# Side-chain choices in a minibinder against a phage tail assembly protein

The target was a phage tail assembly protein, possibly just one domain of it. Its binding site was mostly helical, with aliphatic and aromatic side chains lying among charged and polar ones.

Target sequence: MTTIKKLPSWLELTEEGATITLRKAVEINQIKVNRLSLRAPTVKDVQQATVQSGGDAEKRELILFASLTQAGDKDIAGMTVVDYNRLQAGYFRLVEDDEPYPYND

Starting minibinder, 71 residues: SIEEIRRKLEEVSKNFDEKSKRLIEEFIEAVKRGEELRAIMLELLIPGKLHKMGYLKERPEVVKLLREALQ

All structures and binding effects described here were predicted by computation, and none was measured in an experiment.

The binder met the target mainly through helix 3, with further contacts from helices 2 and 4. Each round made one mutation in the current lead, meaning the best design so far, and was compared with it.

## Helix 3 and its helix 2 flank

Round 1, E43L, was predicted to diminish binding greatly. The helix 3 glutamate had only grazed target A57 and R60, yet with leucine the binder could not be placed reliably. Such light contacts did not explain the loss.

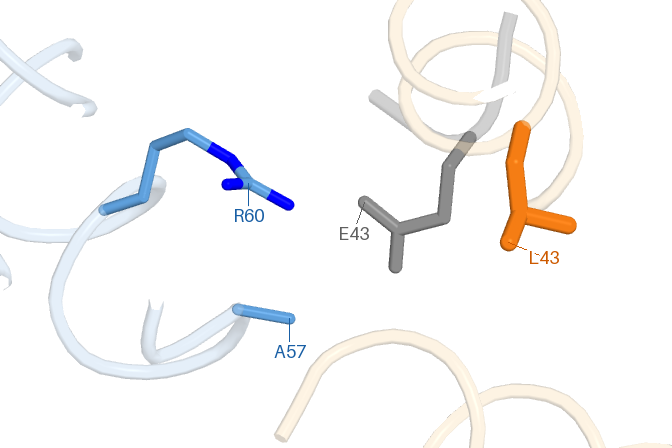
E43L laid onto the earlier design's pose, with the old side chain in gray, the new one in orange, and target A57 and R60 in blue. Here and below, any dashes link polar atoms that lie close in one sampled model; the text counts only contacts that most of the models share.

Round 2, L44Q, gave a large predicted loss. The leucine, in the middle of helix 3, had nestled against target V46, E61, L64 and Y91, and the variant had no dependable binding mode. A polar amide probably suited this largely hydrophobic pocket poorly.

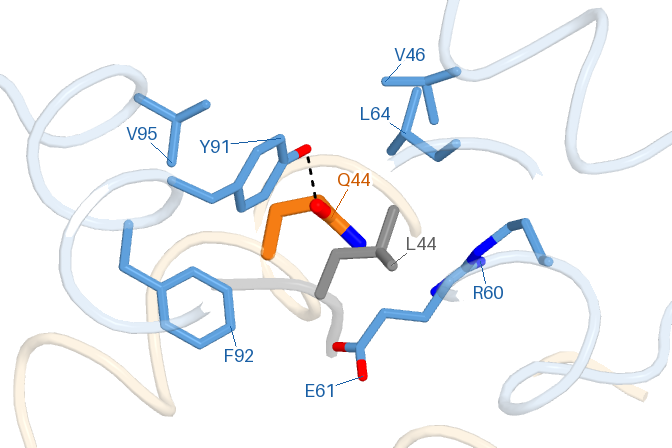
L44Q among target V46, E61, L64 and Y91.

In round 3, M41V was predicted to bind much more weakly. The methionine had rested against target V46, while valine left the docking uncertain. Being shorter and β-branched, valine may have lacked the reach or strained helix 3.

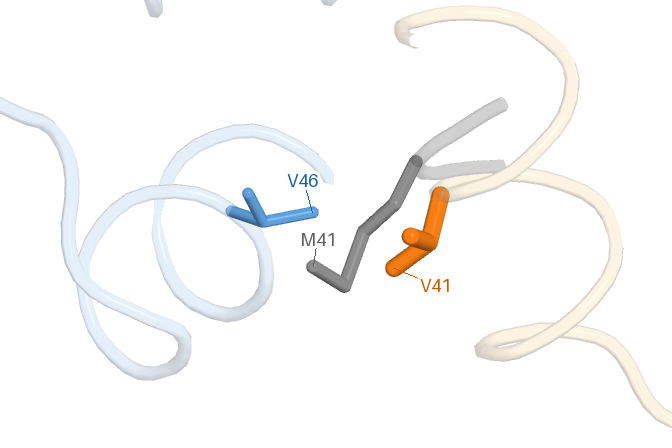
M41V beside target V46.

Round 4 tried K19R, for a steep predicted loss. The helix 2 lysine had formed a salt bridge with target D98, and no convincing complex emerged with arginine. The charge was unchanged, so that contact offered no clear explanation.

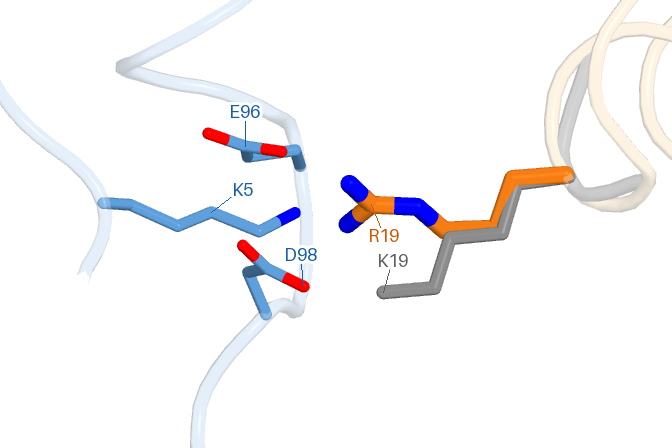
K19R laid onto the earlier design's pose, near target K5, E96 and D98.

## Helix 4 and the polar patch

Round 5, R59K, was predicted to boost binding greatly. The helix 4 arginine had hydrogen-bonded to target N85 and Q88 and leaned against N85. Lysine kept the hydrogen bonds without the packing, and elsewhere binder K19 lost its salt bridge to target D98. The slimmer side chain may have fitted these amides more easily, though the contacts hardly accounted for so large a gain. This variant replaced the starting design as the current lead.

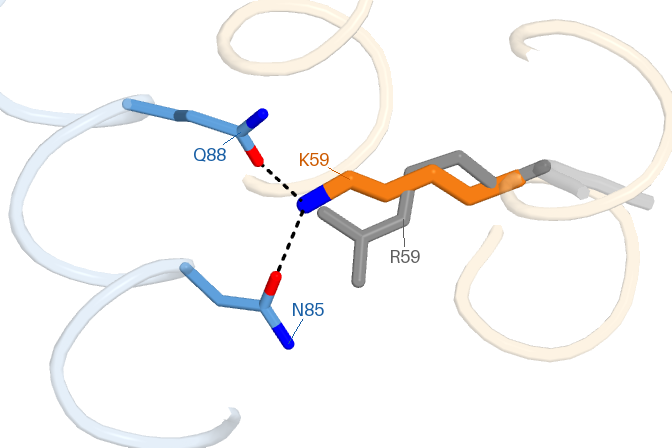
R59K with target N85 and Q88.

## Along the face of helix 3

In round 6, K52R brought a large predicted loss. The lysine had lain against target F92 and R93 and paired with target E96, while sitting near the like charges of target K5 and R93. With arginine, the binder's placement became unreliable. Perhaps a bulkier cation was harder to accommodate among those positive neighbours.

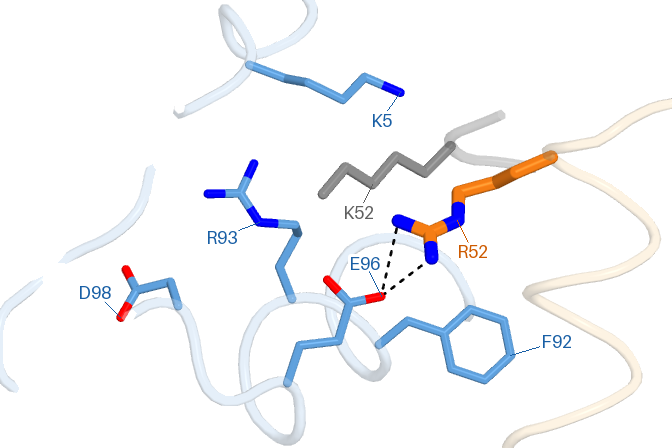
K52R near target K5, F92, R93 and E96.

Round 7, L44V, was predicted to diminish binding sharply. Leucine's contacts with target V46, E61, L64 and Y91 gave way to an ill-defined complex. Valine is also hydrophobic, which suggested that the pocket needed leucine's length and shape as well.

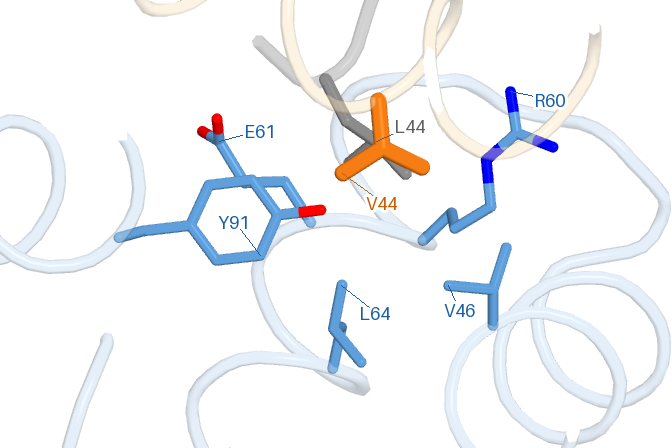
L44V facing target V46, E61, L64 and Y91.

The round 8 variant, K52E, was predicted to bind more tightly. Glutamate stayed against target F92 and formed a salt bridge with target R93 in place of lysine's bridge to target E96. Binder H51 meanwhile lost a contact with target A89. Turning repulsion from R93 into attraction may have helped in this background, although the patch offered a partner for either charge. K52E joined R59K in the current lead.

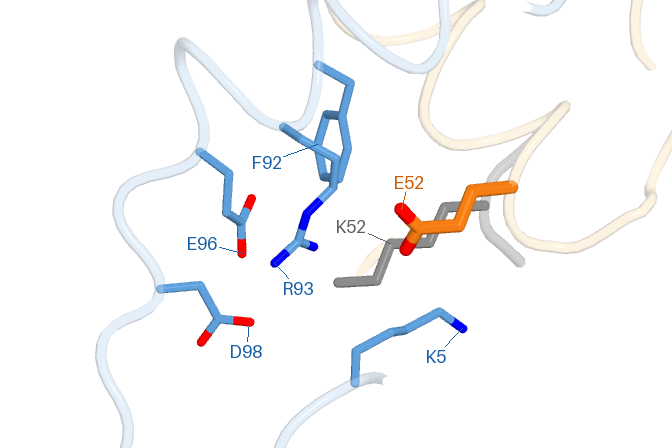
K52E near target K5, F92, R93 and E96.

Round 9, L37S, produced a heavy predicted loss. The leucine had only brushed target V43, V46 and Q47, but the serine variant found no trustworthy docking. Those contacts explained little; serine's weaker preference for helices may have contributed.

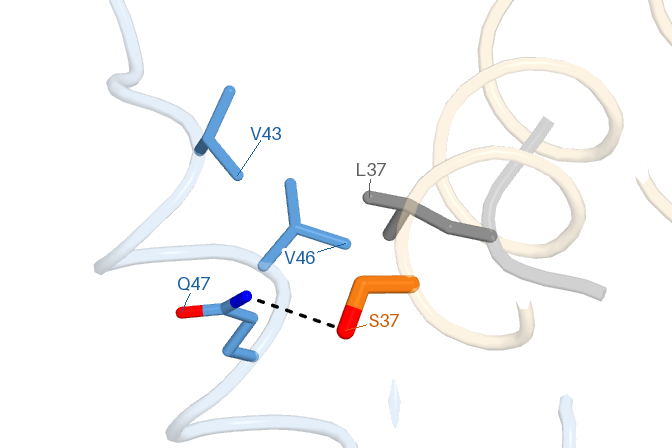
L37S alongside target V43, V46 and Q47.

With G48Q in round 10, the design was predicted to bind far more weakly. The glycine had sat just within reach of target Q88, A89 and F92, and glutamine left the binding mode unresolved. There was probably little room for a side chain where the two helices approached.

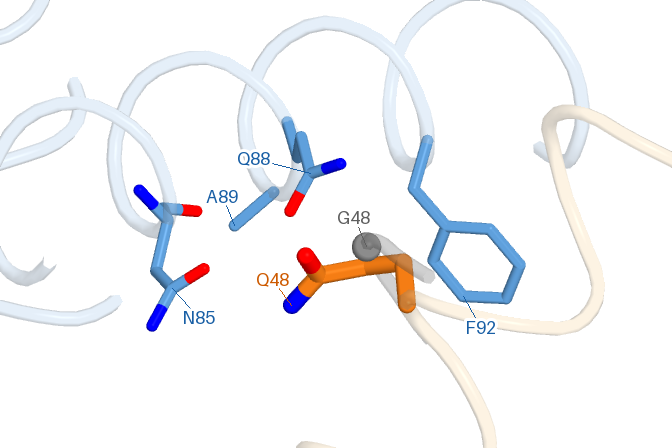
G48Q opposite target N85, Q88, A89 and F92.

Round 11, G48M, was also a large predicted loss. Glycine's glancing contacts with target Q88, A89 and F92 were again replaced by an uncertain complex. Similar results with polar and hydrophobic side chains pointed to bulk as the likely problem.

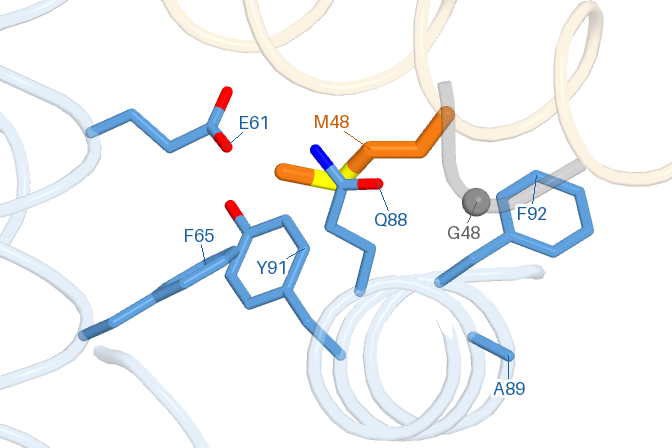
G48M with target Q88, A89, Y91 and F92.

In round 12, L44A was predicted to diminish binding severely. Where leucine had filled the space between target V46, E61, L64 and Y91, alanine gave no reliable fit. A methyl group presumably left the pocket underfilled, consistent with the valine result.

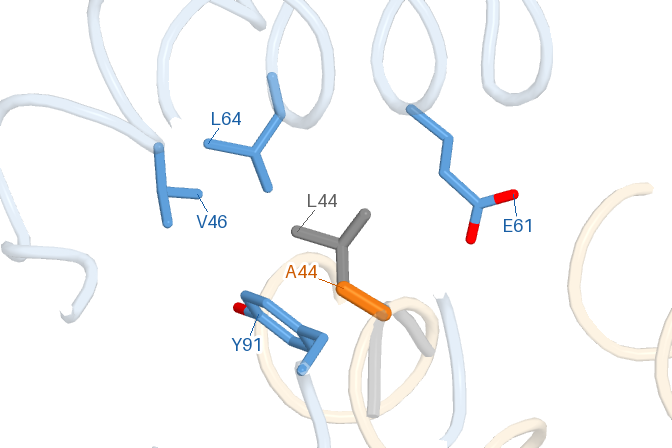
L44A among target V46, E61, L64 and Y91.

## Around target N85 and Q88

Round 13, K59L, gave a large predicted loss. Lysine's hydrogen bonds to target N85 and Q88 disappeared, and leucine scarcely reached N85. Binder K49 also came near the like charge of target K5. These target amides seemed to favor a hydrogen-bond donor at binder position 59, which leucine's side chain could not supply.

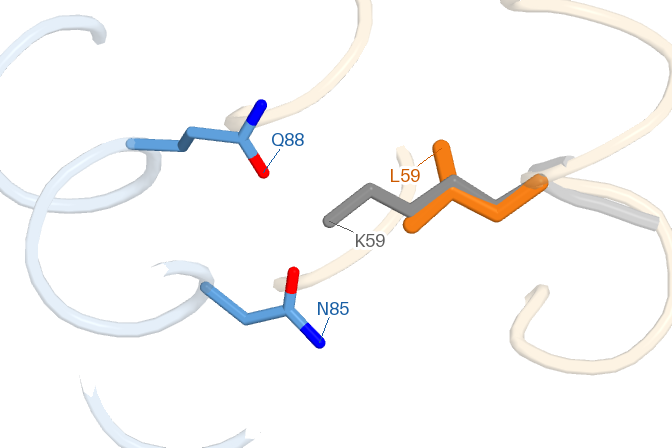
K59L beside target N85 and Q88.

In round 14, H51N was predicted to bind more weakly. The histidine, late in helix 3, had rested on target W10 and N85. Asparagine kept the N85 contact and hydrogen-bonded to target N85 and Q88, but binder K59 lost its bonds to both, and binder E52 came off target F92. The asparagine may simply have competed with K59 for the same partners.

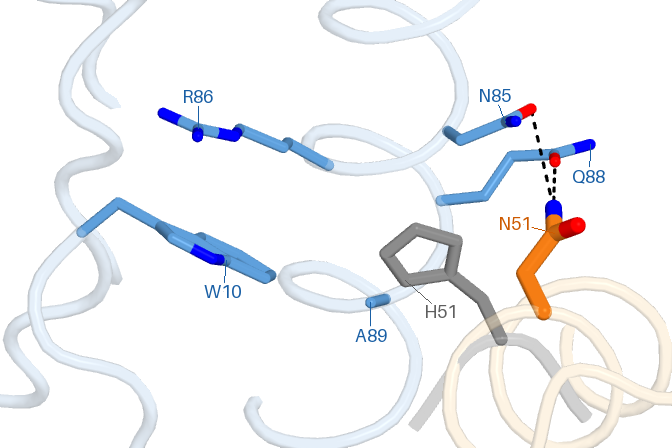
H51N with target W10, N85, Q88 and A89.

Round 15, H51V, brought a predicted gain. Valine gave up histidine's contact with target W10 and sat against target N85 and A89, while binder E43 ended up near the like charge of target E61. A compact nonpolar group probably suited the small A89 side chain and left K59's partners free. H51V was carried forward in the current lead, alongside R59K and K52E.

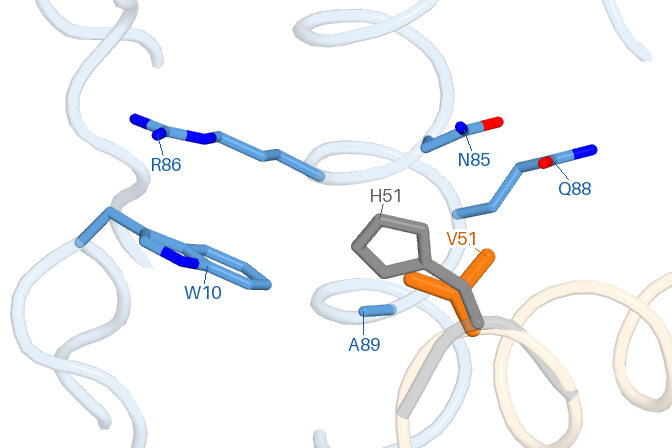
H51V with target W10, N85, Q88 and A89.

## The outer surface and charged rim

Round 16, K32E, left predicted binding about the same. Neither residue at this helix 2 position made steady contact with the target, which likely explained the tolerance of a charge reversal. The current lead kept K32.

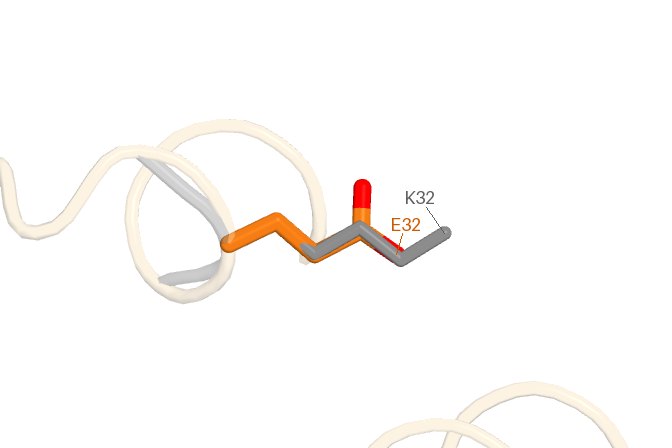
K32E, with no target residue close enough to be drawn.

In round 17, E43G made no appreciable difference to predicted binding. Glycine removed the like-charge pairing with target E61 and made no lasting contact itself, while binder R67 moved its salt bridge from target E61 to E58. Glutamate thus seemed dispensable in this background, so the round 1 loss may have owed more to adding leucine than to removing the acid. The mutation was not kept.

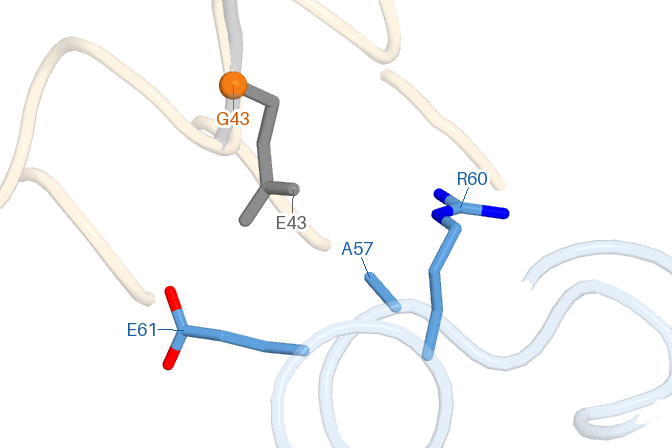
E43G near target A57, R60 and E61.

Round 18, E52K, was predicted to leave binding essentially unchanged. The restored lysine still lay against target F92 and paired with target E96 instead of R93. Glutamate's like-charge approach to E96 went away, as did that of binder E43 to target E61. The advantage seen in round 8 therefore may have depended on context, since binder position 51 had changed in between. The current lead retained E52.

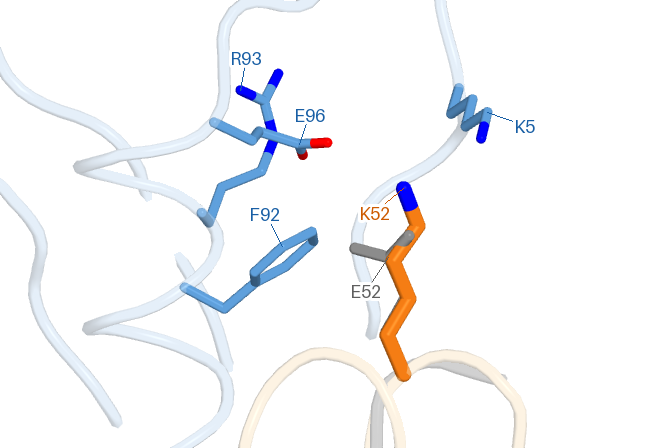
E52K near target K5, F92, R93 and E96.

## The interface as a whole

The best design was the round 15 variant, carrying H51V, K52E and R59K. It was predicted to bind far more tightly than the start, and its interface was modelled with confidence.

Final sequence: SIEEIRRKLEEVSKNFDEKSKRLIEEFIEAVKRGEELRAIMLELLIPGKLVEMGYLKEKPEVVKLLREALQ

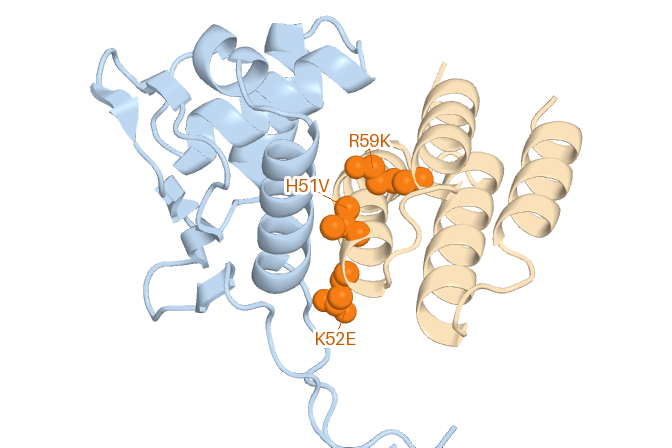
The whole final complex, with the target in pale blue, the binder in pale orange, and side chains that differ from the start as orange spheres.

The predictions favored a binder whose helix 3 carried most of the interface. Binder L44 filled the pocket formed by target V46, E61, L64 and Y91, and glycine at binder position 48 apparently allowed a close approach. Binder I40 against target R60, L45 against target F92 and V95, K49 against target F92, and R67 against target A57, E58 and E61 added further contacts, though none of these was varied.

Near target N85, the preferred binder combination was a small hydrophobic valine at 51 and a hydrogen-bonding lysine at 59. Binder position 52 accepted glutamate or lysine in the final background, each touching target F92 and finding a salt-bridge partner.

On the binder, the predictions argued against shorter or polar residues at 44, bulk at 48, a competing hydrogen-bond donor at 51, and leucine at 43 or 59. They also favored keeping L37 and M41 over the smaller replacements tried. Even a conservative swap mattered, since lysine was predicted to bind much more tightly than arginine at binder positions 19, 52 and 59.